Scientist: The target is the AAA ATPase AAA+ lid domain-containing protein from Euteleostomi. Its helices mix greasy side chains with charged ones, so how does a nanobody cover the former without stranding the latter?

The target sequence: MGQREQILKLILENESVDHSVNLVDVSRETDGFSGSDLREMCRDAALLCVRDFVHAQNDSPTEDFIRPIHQSDLQKAVGKMKKSKMAGGHGGLLHAALD

The starting nanobody: EVQLQASGGGLVQAGGSLRLSCAASGRITSDNIMAWFRQAPGKEREFVTAILLADGSSSYTDSVKGRFTISRDNAKNTVYLEMNSLKPEDTAVYYCATPSLLGGGGRFGRGGGAYWGQGTQVTVSS

Predicted complex (target, then binder):
């Protein structure tokens, strides 16, 4: 079905992803996202896993013990991207530019 | 994509200090991490410390807490490891690494899922 779902599957094809992840739901939440938006979103979700690794004190870090991506990671990443897209659509809404 | 260069190793006496640098060429996003691992002769590679590039928060393996400090300079795309009160058991090749997000094979995984610099040798004599 959706082209975005297929893009998400391709982006995450070789990643450690929890079996409960529902990419159909993610694709429904990402209407209007470009392929590059979807890749950045998935990258943000993966960074949450890496963030947890740094914040948690792992007992034996000689292996990759970074937890798999869960649906909640993707949901948070979708929300972050939506906020960025809404703010970035007008530049001035971020109050970053003086002009 | 990313190349990492670890430097600053050398021979020091026990109780001495060294500062390692890990310079990245290529693009590392400010949301990523950089980590130090070490491998002593005949042992498995082990985690030493990591830092989140965005906010500087860090974690350390227990054997180095209070002696080692990781820091970053995002403008120079560089991470530092200040090593104090060095012990002979700190002797190892030190590697800096950054995860290969969406690169497959686990983020620090054996299948090349992370970028690893050439190591820098640290030797602590008694």
């Amino acid at each position: 079905m959706g082209q975005r779902e297929q893009i998400l599957k391709l982006i995450l094809e070789n990643e450690s992803v929890d079996h409960s992840v529902n990419l159909v739901d993610v694709s429904r939440e990402t209407d209007g996202f470009s392929g590059s938006d979807l890749r950045e979103m998935c990258r943000d979700a993966a960074l949450l896993c890496v963030r947890d690794f740094v914040h948690a004190q792992n007992d034996s870090p000689t292996e990759d013990f970074i937890r798999p991506i869960h649906q909640s990671d993707l949901q948070k990443a979708v929300g972050k991207m939506k906020k960025s897209k809404m703010a970035g659509g007008h530049g001035g809404l971020l109050h970053a530019a003086l002009d | 994509e990313v190349q990492l260069q670890a430097s600053g190793g050398g021979l020091v006496q026990a109780g001495g200090s060294l500062r390692l640098s890990c310079a990245a060429s290529g693009r590392i996003t400010s949301d990523n991490i950089m980590a130090w691992f070490r491998q002593a002769p005949g042992k498995e590679r082990e985690f030493v410390t990591a830092i989140l590039l965005a906010d500087g928060s860090s974690s350390y393996t227990d054997s180095v807490k209070g002696r080692f400090t990781i820091s970053r300079d995002n403008a120079k795309n560089t991470v530092y490891l200040e090593m104090n009160s060095l012990k002979p058991e700190d002797t190892a090749v030190y590697y800096c690494a950054t995860p290969s997000l969406l690169g497959g094979g686990g983020r620090f995984g054996r299948g090349g899922g992370a970028y690893w610099g050439q190591g820098t040798q640290v030797t602590v004599s008694s």

Colleague: Every structure and outcome here is a model's prediction, plausible but unverified by measurement. Mutations are always in the nanobody, and numbering runs sequentially along each chain.

Scientist: Round one is G106D in CDR3, with no reliable starting pose to show what the glycine touches. Is predicted binding stronger or weaker?

Colleague: Stronger, so we keep it. A pose emerges, though D106 holds no steady target contact. Perhaps replacing glycine restrains the loop.

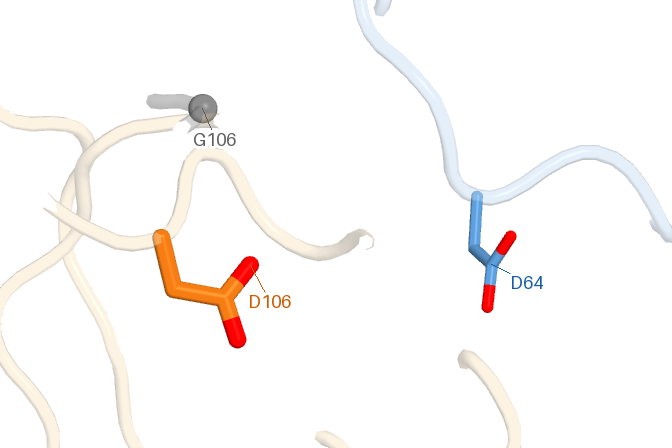
G106D near target D64, with the old side chain gray, the new one orange and target residues blue. Here and below, any dashes link polar atoms that lie close in one sampled model; some don't hold up in repeat predictions, and the text doesn't count them.

Scientist: Next come I33Y, S57A and L101E. I33 lies against target V50, F53 and V54, L101 against target R43 and L47, and S57 has no lasting partner. Does the model give the target a stronger partner than the best design so far?

Colleague: No, a far weaker one, with no dependable pose. Added bulk or charge may spoil hydrophobic contacts, but no mutation is isolated.

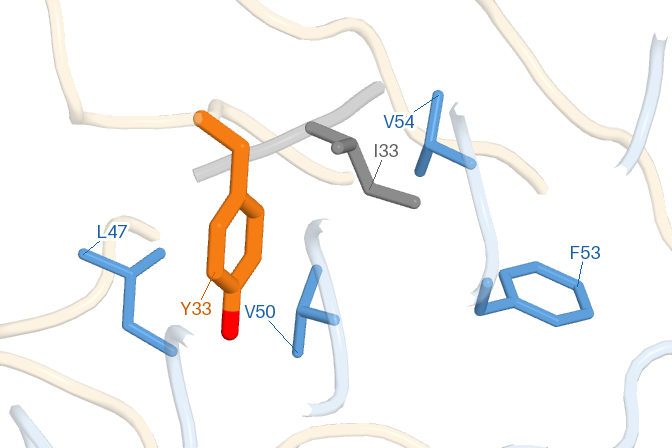
I33Y with target L47, V50, F53 and V54.

Scientist: Take D31R, S59E and G109Y. D31 rests on target L47, and G109 grazes target F65. S59 hydrogen-bonds to the target's V54 backbone and contacts V54 and Q57. Would predicted binding be weaker or stronger?

Colleague: Weaker, most likely, and the pose becomes uncertain. Charge reversal near target R43 is one suspect.

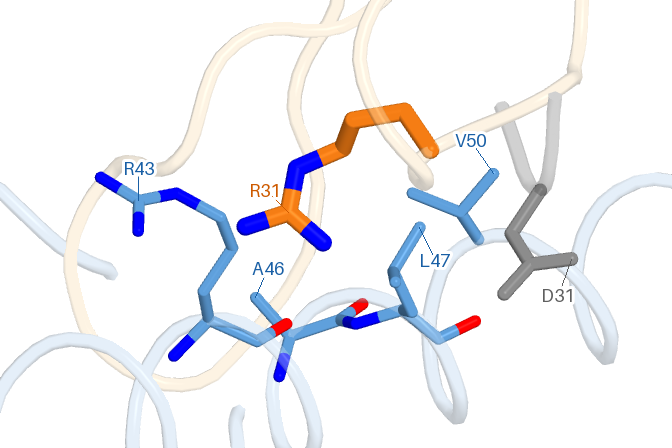
D31R overlaid on the earlier pose, with target R43, L47 and V50.

Scientist: P99M replaces a CDR3 proline touching target V50 and I66. Pick the word for its predicted binding: stronger or weaker?

Colleague: Neither; about equal, so proline stays. In a different pose, M99 meets target F53 and I66, apparently trading one greasy contact for another.

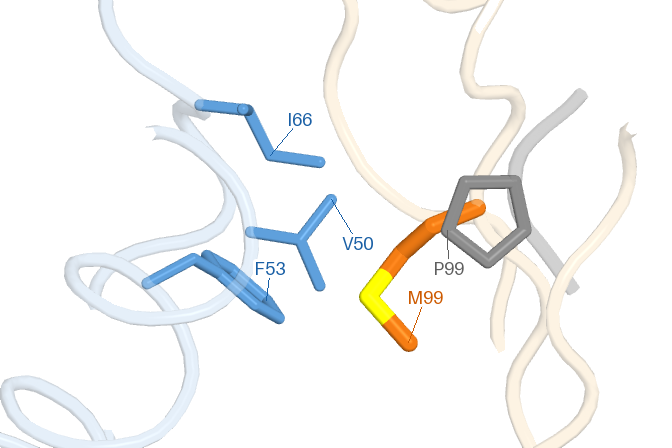
P99M with target V50, F53 and I66.

Scientist: Now G103D and F108G. The G103 backbone hydrogen-bonds to target E15, and F108 sits against target F53 and I66. Could you check whether the pair makes a stronger predicted partner?

Colleague: No, a far weaker one that the model cannot place reliably. An acid beside target E15 and a missing aromatic ring could each hurt.

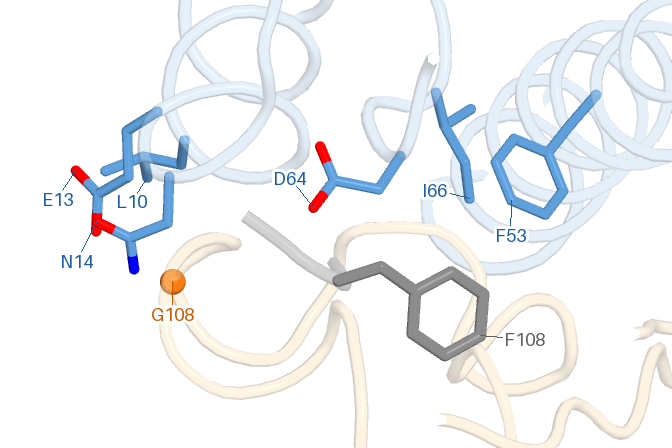
F108G overlaid on the earlier pose, with target F53, D64 and I66.

Scientist: In CDR2, A50I and S57Y change an alanine that brushes target V54 and a serine with no steady contact. Would modelled binding be weaker or stronger?

Colleague: Weaker, most likely, with no clear placement. The larger side chains may crowd this edge.

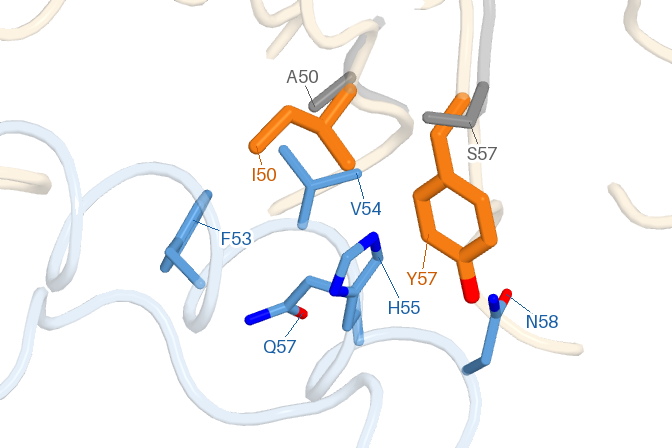
S57Y and A50I overlaid on the earlier pose, with target F53, V54 and Q57.

Scientist: S59L alone replaces the serine bonded to the target's V54 backbone. Which word fits the prediction, stronger or weaker?

Colleague: Much weaker, and no pose is convincing. Leucine lacks the hydroxyl, which this particular arrangement may depend on.

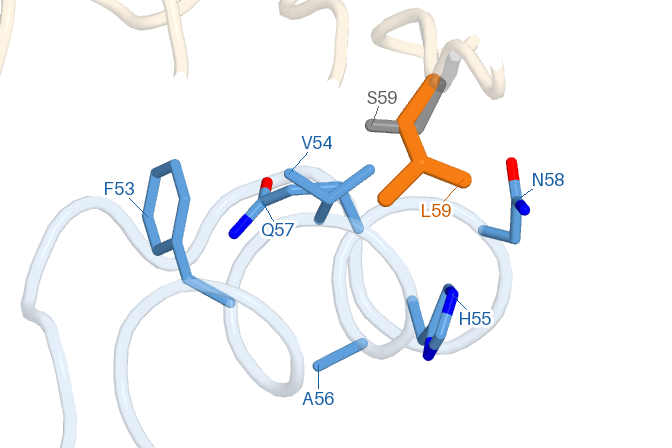
S59L overlaid on the earlier pose, with target V54 and Q57.

Scientist: D31Y and S59Y put rings at the contacts with target L47 and V54. Is that a stronger predicted partner?

Colleague: No, a weaker one, without a settled pose. Tyrosine has a hydroxyl, but probably holds it too far out to replace serine's, and D31Y may contribute too.

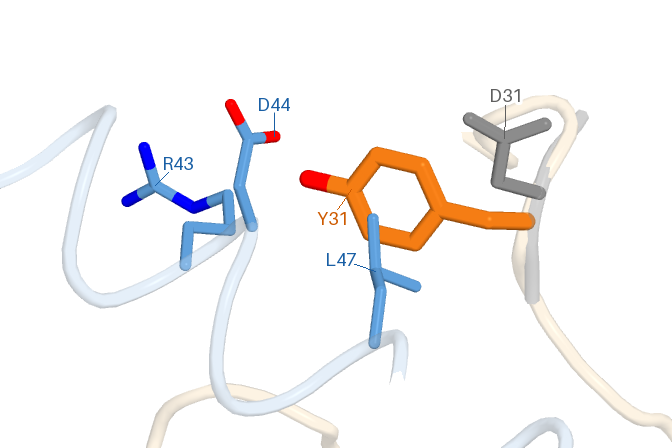
D31Y overlaid on the earlier pose, with target R43, D44 and L47.

Scientist: R107F changes an arginine that forms a salt bridge with target E15 and leans on target I66. Would its predicted binding be weaker or stronger?

Colleague: Weaker, most likely, and its position is unclear. Phenylalanine offers hydrophobic surface but cannot pair with the acid, which plausibly explains the loss.

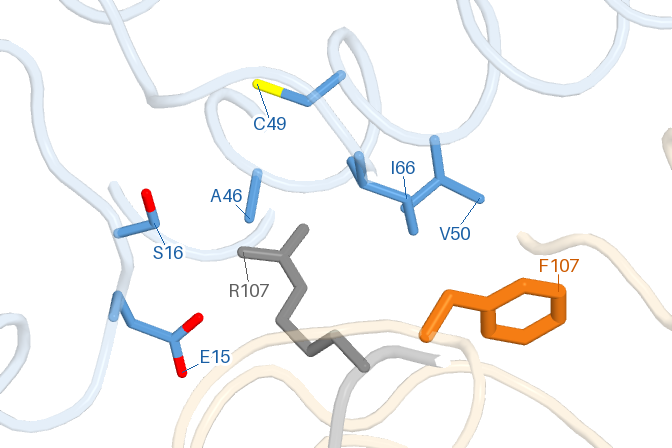
R107F with target E15 and I66.

Scientist: Consider I33Y, L102Y and G104E. I33 covers target V50, F53 and V54, while L102 nestles among target I11, E15, C42 and R43. The G104 backbone bonds to target E15. Stronger or weaker in the model?

Colleague: Weaker, with no trustworthy pose. The tyrosines may be too large, or glutamate may repel target E15.

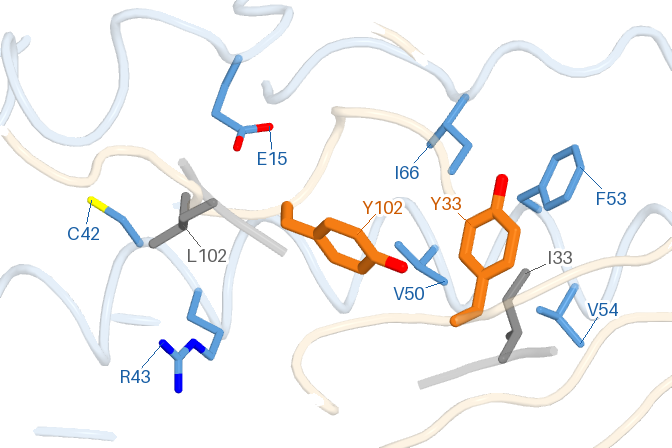
L102Y and I33Y with target E15, C42, R43, V50 and F53.

Scientist: I33L and L101V alter the residue on that same V50 patch and the one on target R43 and L47. Does the target get a stronger predicted partner?

Colleague: Yes, and this becomes the best design so far. Both keep their partners, while nanobody L102 loses target I11. Staying aliphatic presumably suits these spots, but the contacts don't explain the gain.

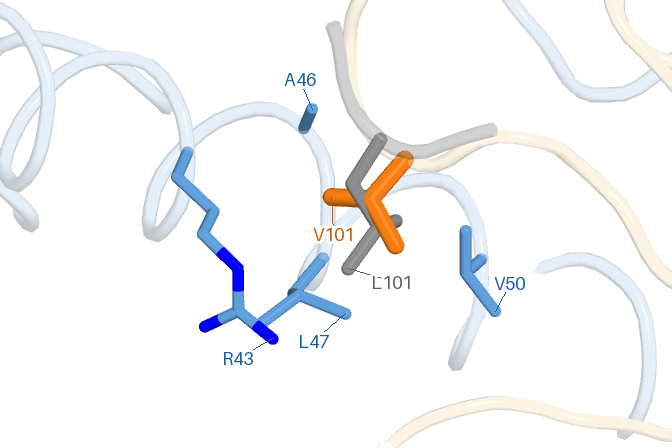
L101V with target R43, A46, L47 and V50.

Scientist: Next are P99A, L102V and G105I. P99 touches target V50 and I66, L102 touches target E15, C42 and R43, and G105 skims target N14, E15 and S16. Would computed binding be weaker or stronger?

Colleague: Far weaker, most likely, with no reliable pose. Smaller side chains could leave gaps, or isoleucine could hinder the glycine-rich turn.

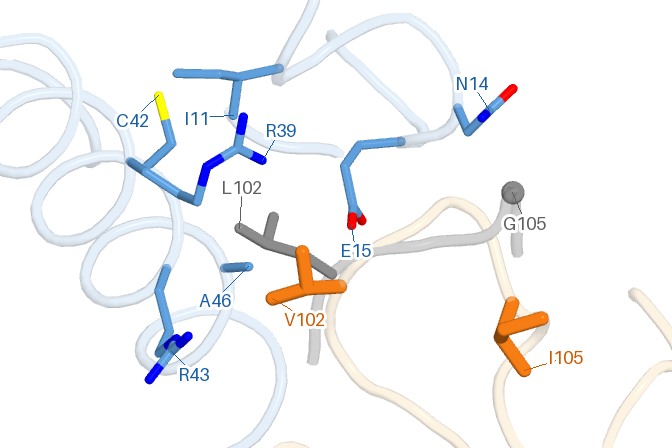
L102V and G105I with target N14, E15, C42 and R43.

Scientist: S59L comes up on this newer background, where serine still bonds to the target's V54 backbone. Is predicted binding stronger or weaker?

Colleague: Much weaker, and the model cannot settle on a pose. This arrangement also seems to rely on that hydrogen bond.

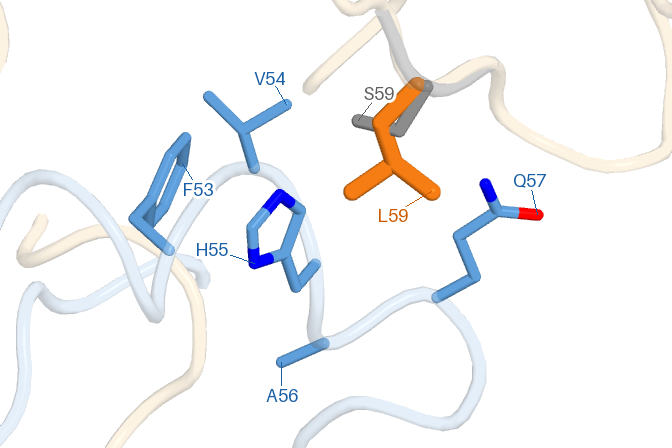
S59L overlaid on the earlier pose, with target V54 and Q57.

Scientist: P99I puts a branched side chain where proline meets target V50 and I66. Could you check whether that gives a stronger predicted partner?

Colleague: No, a weaker one. I99 only grazes target I66. Nanobody V101 and L102 gain target A46, and nanobody L52 swaps target V54 for L47. But nanobody D31 loses target L47 and nanobody F37 loses target D64, so the rearrangement apparently costs more than it returns.

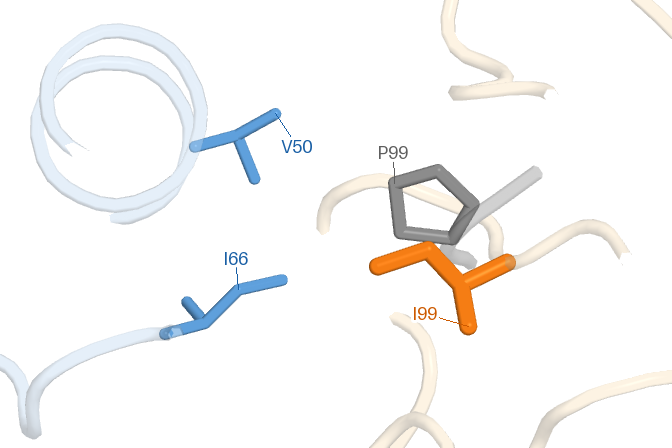
P99I with target V50 and I66.

Scientist: T29S with S59L changes residues that hydrogen-bond to target R43 and the target's V54 backbone, respectively. Is binding expected to be weaker or stronger?

Colleague: Far weaker, most likely, with the pose in doubt. S59L alone does as much, so we learn little about T29S.

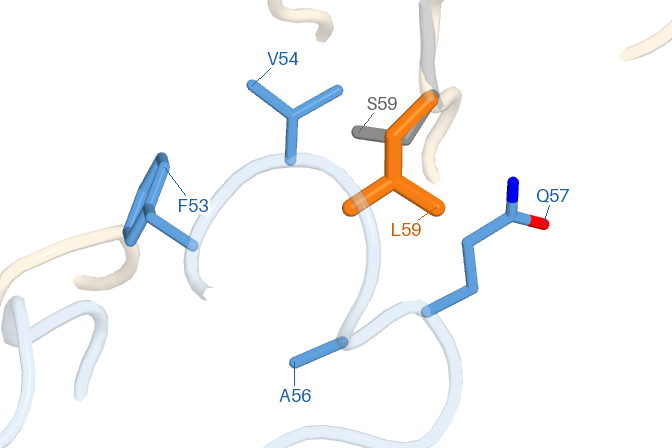
S59L overlaid on the earlier pose, with target F53, V54 and Q57.

Scientist: Now S59L, P99I and V101L together. S59 bonds to target V54, P99 touches target V50 and I66, and V101 touches target R43 and L47. Pick the predicted word: stronger or weaker?

Colleague: Stronger, so all three carry forward. The pose shifts: L59 lies on target V50 and R51, L101 on target A46 and L47, and I99 just brushes target I66. Nanobody D31 leaves target L47 for a salt bridge with target R39. Nanobody F47 gains target V54 and nanobody A54 gains target R43, while nanobody L33 loses target F53 and V54. S59L and P99I each hurt alone, so the combination probably works through the shift, which gives L59 a hydrophobic resting place.

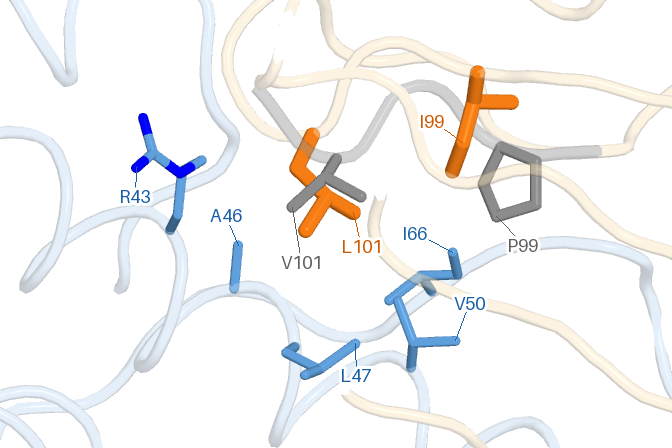
V101L and P99I with target A46, L47, V50 and I66.

Scientist: S100E changes a CDR3 serine with no steady target contact. Does the model give the target a stronger partner?

Colleague: Yes, a far stronger one, and we keep it. E100 has no steady contact either, but nanobody L52 and L101 gain target R43, and the nanobody's G109 backbone hydrogen-bonds to target D64. The effect looks indirect, perhaps through loop shape or overall charge.

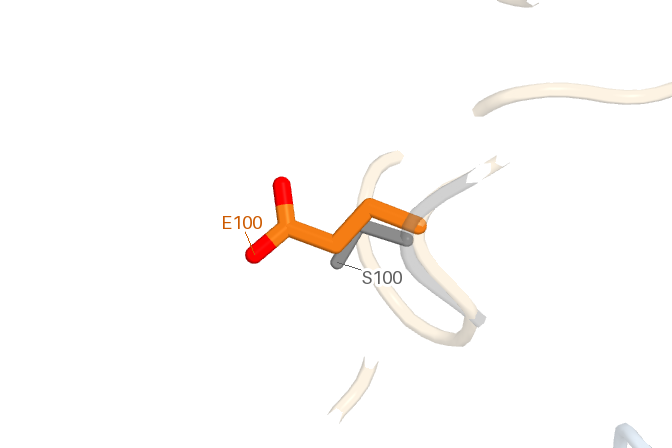
S100E, with no target residue close enough to be drawn.

Scientist: Which design is best overall?

Colleague: That one, carrying I33L, S59L, P99I, S100E and G106D. It is predicted to bind far better than the start, with a confidently modelled interface.

Its sequence: EVQLQASGGGLVQAGGSLRLSCAASGRITSDNLMAWFRQAPGKEREFVTAILLADGSSLYTDSVKGRFTISRDNAKNTVYLEMNSLKPEDTAVYYCATIELLGGGDRFGRGGGAYWGQGTQVTVSS

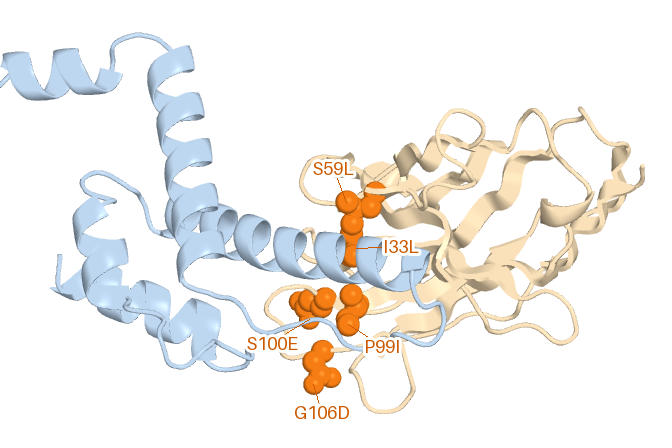
The final complex, target pale blue and nanobody pale orange, with side chains that differ from the start as orange spheres.

Scientist: So what does this target want from a binder?

Colleague: The predictions favor aliphatic side chains along its helices: nanobody L33 and L59 on target V50, L101 on target R43 and L47, and L102 among target I11, C42 and R43. Aromatic nanobody residues F37, F47 and F108 cover target F53.

Around that core, they favor an acid at nanobody position 31 for target R39 and R43, and glycines at 103 and 104 offering backbone hydrogen bonds to target E15. Nanobody T61 and D62 bond to target N58, while the CDR3 stretch from D106 to G109 holds target D64, F65 and I66. Glutamate at nanobody position 100 helps without steady contact.

They disfavor phenylalanine at nanobody position 107, at least in the earlier pose. Acids facing target E15 and tyrosines at nanobody positions 33 or 102 also look risky, though those appear only in combinations. Leucine at 59 is favored only with accompanying CDR3 mutations, so judge each side chain in its pose.